The binder covers a largely helical surface on a nucleotidyltransferase domain-containing protein from a Trueperaceae bacterium, where aromatic and aliphatic side chains lie among charged ones. All structures and binding effects here are computed predictions, not laboratory measurements.

Target: MTGEQLERLRDVFARYEEVAGVWLFGSHARGTERARSDVDLAIDPADRTGTGARSRKLDMLTDLVGAGFEDVDLVVLDSVDPVLRFEAIGPNVLVFAAPGYDPAEAFVQALRYYDDTAPLRARIREAYYARLLADDG

Starting binder, a 77-residue minibinder: QEFLEDLDEEEEEQFEEAKEALYELAKEYFKKYFSSGNPPKVFYAAKKLIKFIYEYPRNKGDVTPEIVEEEFKKYFQ

Each variant is built on, and compared with, the incumbent, the best design so far. Swaps name binder residues; the partners they touch belong to the target.

## Variant 1: position 6

What does D6M do to a loop aspartate that only grazes target Tyr128?

Result: Predicted affinity is essentially unchanged, and the incumbent stays. Met6 finds no lasting partner, so its hydrophobic side chain probably goes unused.

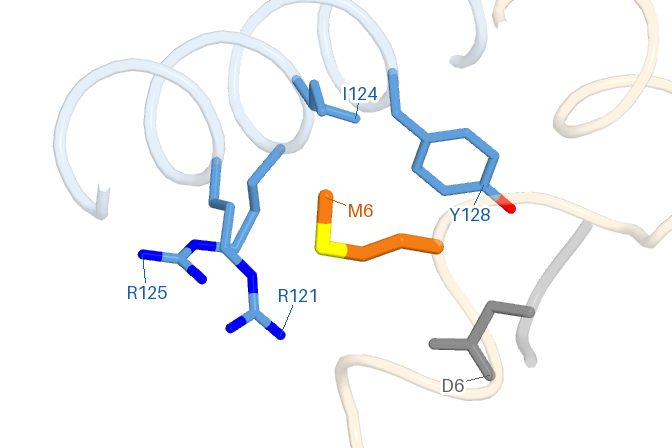
D6M near target Tyr128, old binder overlaid on the new pose, with old side chains gray, new ones orange and target residues blue. Here and below, any dashes link polar atoms that lie close in one sampled model; the discussion ignores those that don't recur across predictions.

## Variant 2: position 27

Lys27, in the first helix, lies against target Ala104 and Val108 and forms a salt bridge with Glu105. How does K27N fare?

Result: Predicted affinity is lower, and the swap is dropped. The binder shifts, and Asn27 retains only Val108. It is probably too short to cover this patch.

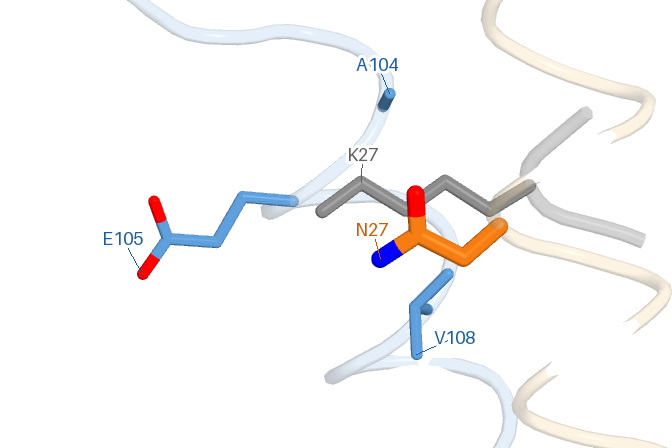
K27N with target Ala104, Glu105 and Val108.

## Variant 3: position 30

What follows from F30G, when this first-helix ring touches target Trp23, Asn92, Pro103, Ala104 and Phe107?

Result: The swap is predicted to destabilize the complex and is rejected. Gly30 merely brushes Asn92. Neighboring binder residues find new contacts as the pose shifts, but apparently cannot replace the ring's packing. Glycine also tends to weaken helices.

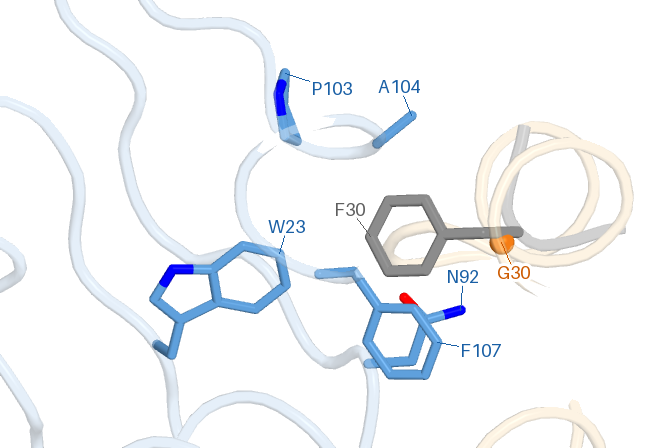
F30G with target Trp23, Pro103 and Phe107.

## Variant 4: positions 2, 3 and 19

In the opening loop, Glu2 has no partner and Phe3 rests on target Tyr128; first-helix Lys19 pairs with Asp115. What does E2D+F3E+K19R do?

Result: Predicted affinity is higher, making this the incumbent. In a shifted pose, Asp2 and Glu3 make no lasting contact, while Arg19 lies against Asp115 and forms salt bridges with it and Asp116. Arginine's broad charged group plausibly suits these adjacent acids, though no variant isolates it.

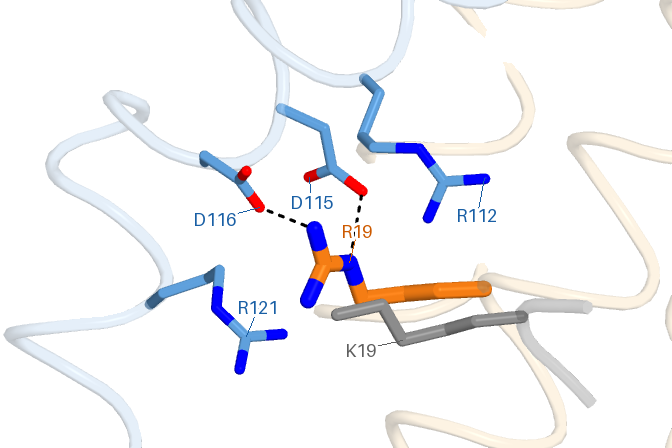
K19R with target Asp115 and Asp116.

## Variant 5: position 27

Lys27 now pairs with target Glu105 and touches Val108. What happens with K27Y?

Result: This swap is predicted to stabilize the complex and is carried forward. Tyr27 covers Ala104, Glu105 and Val108 and hydrogen-bonds to Asp102. The pose adjusts, bringing binder Pro40 and Phe43 against target Pro91 while loosening some other contacts. A broad ring with a polar tip seems worth more here than the salt bridge.

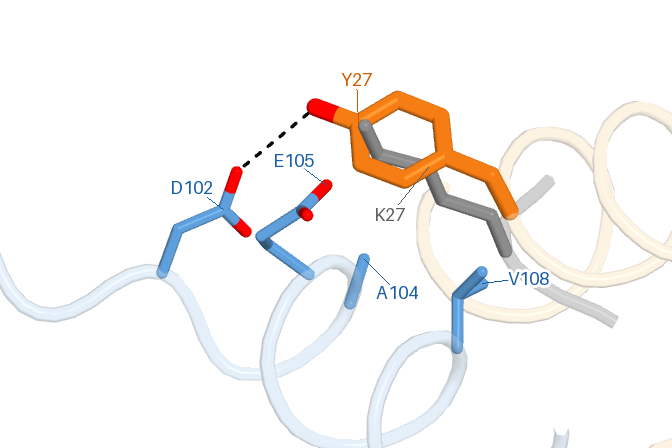
K27Y with target Asp102, Ala104, Glu105 and Val108.

## Variant 6: positions 8, 50 and 54

Loop residue Asp8 is free. In the second helix, Ile50 touches target Leu111, Tyr114 and Asp115, and Tyr54 touches Ile124. How does D8E+I50F+Y54V compare?

Result: Predicted affinity is much lower, so the incumbent stands. Phe50 keeps only Asp115, Glu8 and Val54 have no partners, and the shifted binder loses Pro91. Crowding at 50, lost reach at 54, or both may be responsible.

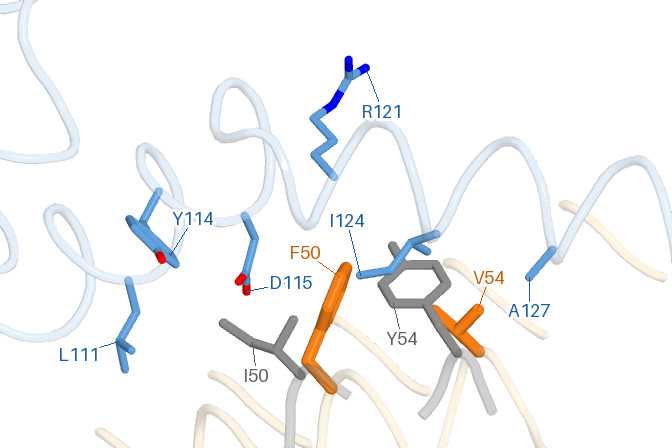
I50F+Y54V with target Leu111, Tyr114, Asp115 and Ile124.

## Variant 7: position 58

Does R58K matter, at a loop arginine that skims target Arg131?

Result: Predicted affinity stays about level, and the swap is not kept. Lys58 offers the same charge and the same glancing contact, which may explain the tie despite a shift that separates binder Pro40 from target Pro91.

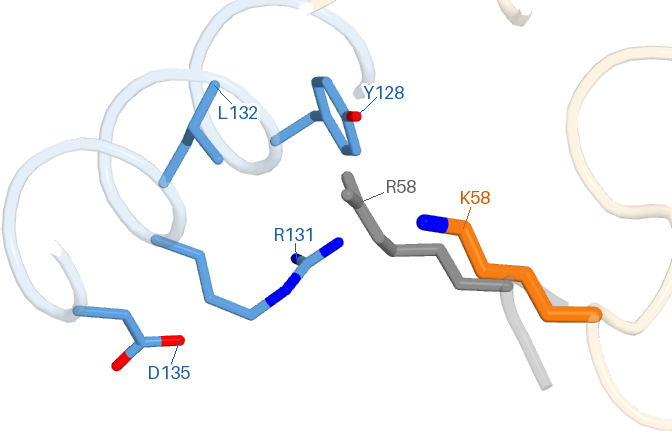
R58K with target Arg131.

## Variant 8: positions 4, 20 and 42

Loop residue Leu4 is free, first-helix Glu20 forms a salt bridge with target Arg112, and second-helix Val42 touches Phe107. What does L4I+E20Q+V42F bring?

Result: The set is predicted to destabilize the complex greatly and is discarded. Ile4 stays free, Gln20 hardly reaches Arg112, and Phe42 still meets Phe107. Losing the charge pair is a likely cost, though bulk at 42 may contribute.

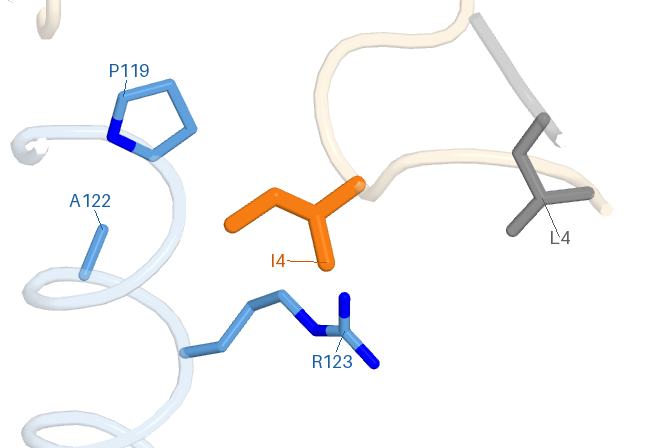
L4I near target Pro119, Ala122 and Arg123, old binder overlaid on the new pose.

## Variant 9: positions 8, 27 and 42

Asp8 has no partner, Tyr27 spans target Asp102, Ala104, Glu105 and Val108, and Val42 meets Phe107. What about D8A+Y27I+V42Y?

Result: Predicted affinity is far lower, and the incumbent remains. The binder cannot be placed reliably, so new contacts are unknown. Isoleucine cannot supply tyrosine's hydrogen bond, and Tyr42 may be too large.

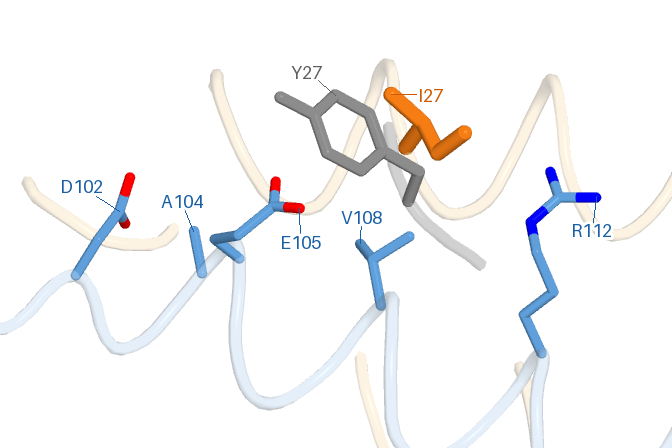
Y27I with target Asp102, Ala104, Glu105 and Val108.

## Variant 10: position 11

First-helix Glu11 lightly touches target Tyr128. What does E11V change?

Result: Predicted affinity hardly moves, and the incumbent is retained. Val11 nestles against Tyr128 and Tyr129, while binder Asp8 and Glu12 pair with target Arg125. These added contacts do not explain the tie.

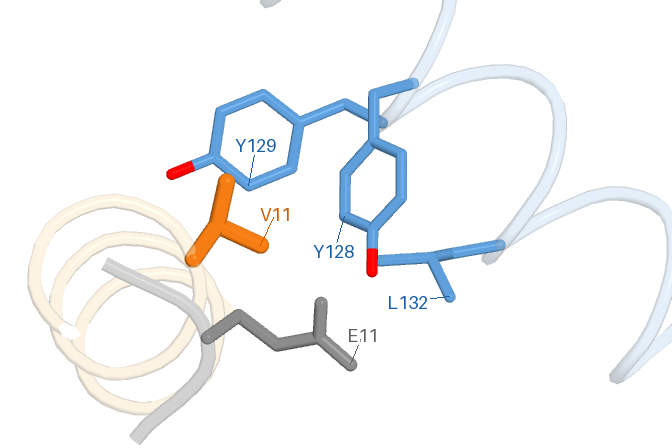
E11V with target Tyr128 and Tyr129.

## Variant 11: positions 40, 43 and 50

Along the second helix, Pro40 touches target Pro91; Phe43 touches Phe86, Glu87, Gly90, Pro91 and Phe107; and Ile50 touches Leu111, Tyr114 and Asp115. How does P40E+F43W+I50V fare?

Result: The trio is predicted to stabilize the complex and becomes the incumbent. Trp43 keeps most of the old packing and hydrogen-bonds to the Phe86 backbone. Glu40 stays on Pro91, Val50 holds Tyr114 and Asp115, and binder Lys47 gains Tyr114. The indole NH, which phenylalanine lacks, may help, but credit cannot be divided.

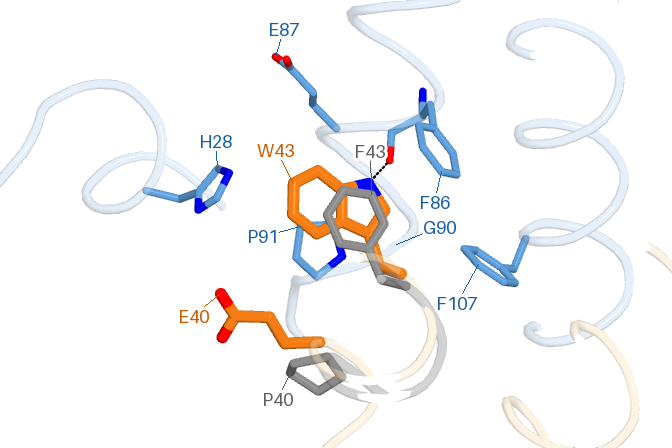
F43W+P40E with target Phe86, Gly90, Pro91 and Phe107.

## Variant 12: positions 19, 30 and 31

Arg19 pairs with target Asp115 and Asp116, Phe30 sits among Gly90, Pro103, Ala104 and Phe107, and Lys31 touches Ala104. What does R19M+F30Q+K31E do to the first helix?

Result: Predicted affinity falls sharply, and the variant is set aside. The binder docks differently, with Met19 on Phe107, Gln30 bonded to the Leu94 backbone and Glu31 paired with Arg10. Removing both charged and aromatic anchors probably undoes the original arrangement.

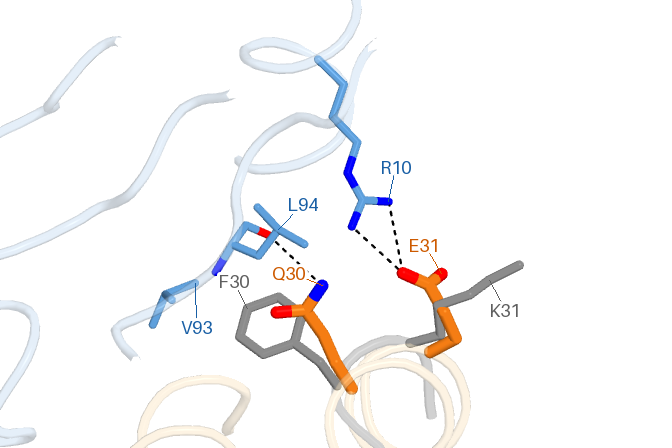
F30Q+K31E with target Arg10 and Leu94, old binder overlaid on the new pose.

## Variant 13: positions 39, 40 and 43

Second-helix Pro39 brushes target Gly90 and Asn92, Glu40 touches Pro91, and Trp43 lies between Phe86 and Phe107. What comes of P39T+E40I+W43Q?

Result: With much lower predicted affinity and no dependable pose, the variant is dropped. Glutamine can donate a hydrogen bond but probably cannot replace the ring's surface; the other swaps may also matter.

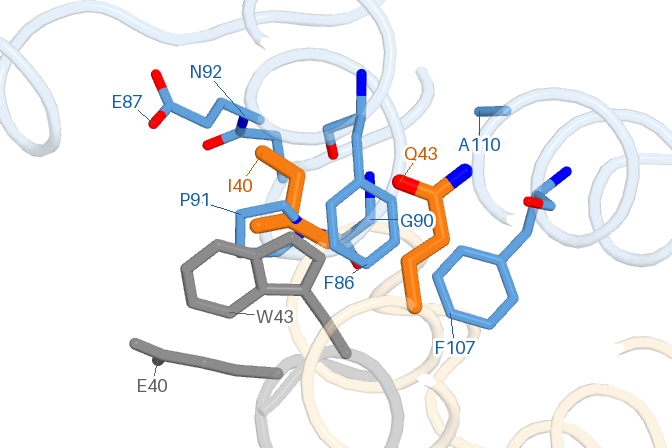
W43Q+E40I near target Phe86, Pro91 and Phe107, variant overlaid on the incumbent's pose.

## Variant 14: positions 4, 20 and 22

Leu4 is free, Glu20 pairs with target Arg112, and first-helix Leu22 grazes Leu111. How does L4V+E20L+L22Q compare?

Result: The swaps are predicted to destabilize the complex severely and are rejected. No reliable placement emerges. Leu20 cannot form the salt bridge, and polar Gln22 might disturb the binder's own packing.

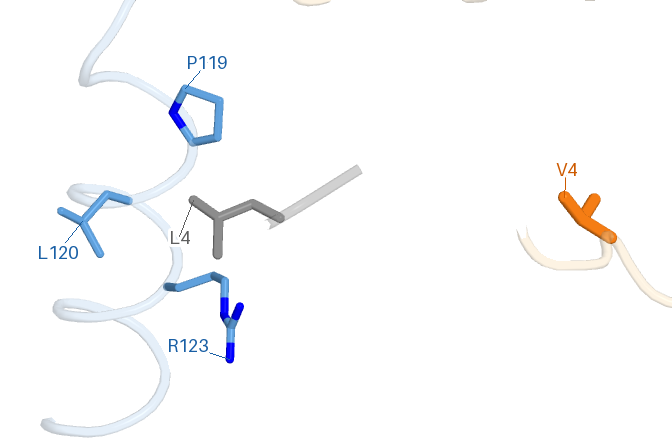
L4V near target Pro119, Leu120 and Arg123, variant overlaid on the incumbent's pose.

## Variant 15: positions 40, 50 and 54

Glu40 rests on target Pro91, Val50 on Tyr114 and Asp115, and Tyr54 on Pro119 and Ala122. What does E40D+V50F+Y54E do?

Result: Predicted affinity is much lower, and the incumbent holds. Asp40 only skims Gly90, Phe50 meets Leu111 and Asp115, and Glu54 loses contact. The shift also breaks binder Trp43's hydrogen bond. As in variant 6, enlarging 50 and removing the ring at 54 are inseparable suspects.

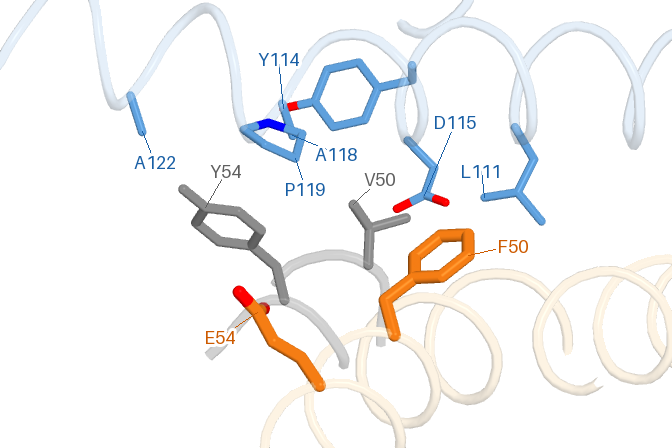
V50F+Y54E with target Leu111, Asp115, Pro119 and Ala122.

## Variant 16: positions 1, 26 and 43

Terminal Gln1 is free, first-helix Ala26 touches target Phe107, and Trp43 touches that ring and bonds to the Phe86 backbone. What about Q1W+A26L+W43Y?

Result: This combination is predicted to destabilize the complex markedly and is not kept. Trp1 reaches Ile124, but in the shifted pose Leu26 and Tyr43 both lose Phe107, and the backbone bond disappears. Leucine may overfill a tight space, while tyrosine places its donor differently.

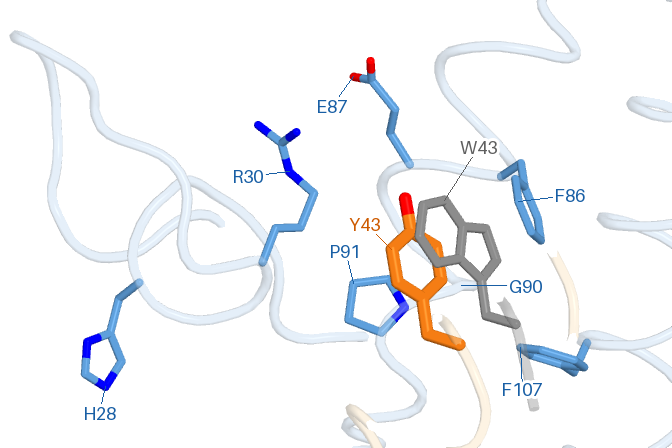
W43Y with target Phe86, Gly90, Pro91 and Phe107.

## Variant 17: positions 20, 23 and 26

Glu20 pairs with target Arg112 and Ala26 meets Phe107. Between them, Tyr23 covers Leu111 and Arg112 and hydrogen-bonds to Asp115. How does E20R+Y23L+A26E fare?

Result: Predicted affinity drops steeply, leaving the incumbent in place. The pose is uncertain. Arg20 could repel Arg112, Leu23 lacks the hydroxyl, and Glu26 would put charge against a hydrophobic ring.

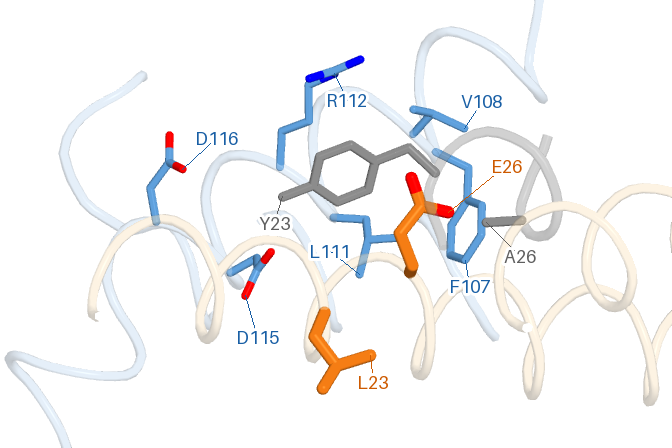
Y23L+A26E near target Phe107, Leu111 and Asp115, variant overlaid on the incumbent's pose.

## Variant 18: positions 4, 20 and 42

Leu4 has no partner, Glu20 pairs with target Arg112, and Val42 touches Phe107. What follows from L4P+E20A+V42S?

Result: Predicted affinity is far lower, with no trustworthy pose, and the swaps are discarded. Lost charge at 20 and lost hydrophobic surface at 42 are both plausible causes.

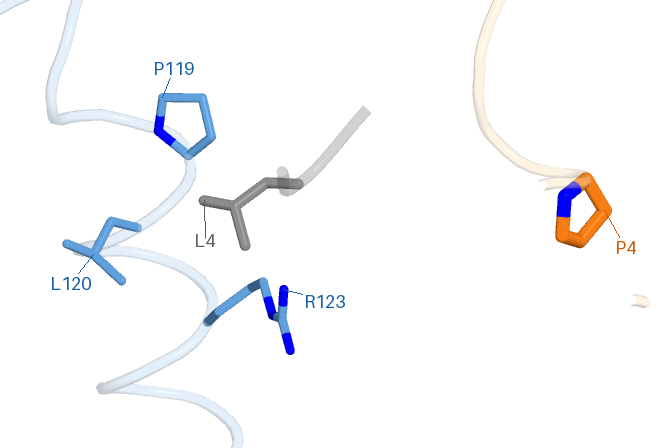
L4P near target Pro119, Leu120 and Arg123, variant overlaid on the incumbent's pose.

## What this target wants

The best design is variant 11, carrying E2D+F3E+K19R+K27Y+P40E+F43W+I50V. Its interface is confidently modelled, and its predicted affinity is far higher than the starting binder's.

Final binder: QDELEDLDEEEEEQFEEAREALYELAYEYFKKYFSSGNPEKVWYAAKKLVKFIYEYPRNKGDVTPEIVEEEFKKYFQ

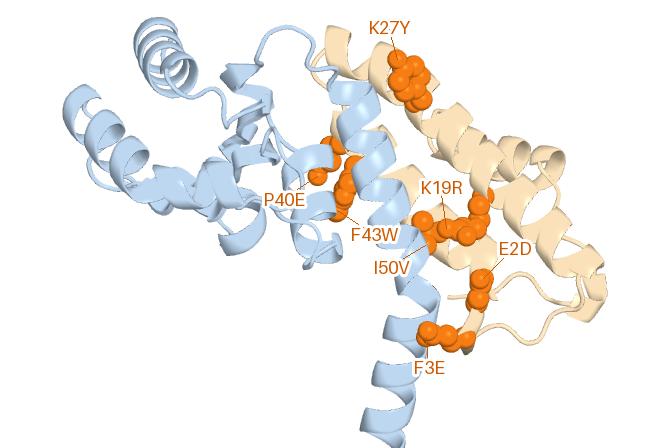
The final complex, target pale blue and binder pale orange, with side chains that differ from the start as orange spheres.

The predictions favor aromatic binder residues around target Phe107: Phe30 beside Pro103, Tyr27 reaching Asp102, and Trp43 bonding to the Phe86 backbone. Nearby, they favor complementary polar groups, with binder Arg19 facing target Asp115 and Asp116, Glu20 facing Arg112, and Tyr23 bonding to Asp115. Compact nonpolar side chains appear to suit binder positions 26, 42 and 50, with Tyr54 covering target Pro119 and Ala122.

The predictions disfavor shrinking positions 27 and 30, where single swaps give the clearest evidence. Less certainly, since those swaps come in groups, they argue against removing the acid at 20, replacing Trp43 or Tyr54, and adding bulk at 26, 42 or 50. The swaps tried at peripheral positions 6, 11 and 58 make little predicted difference.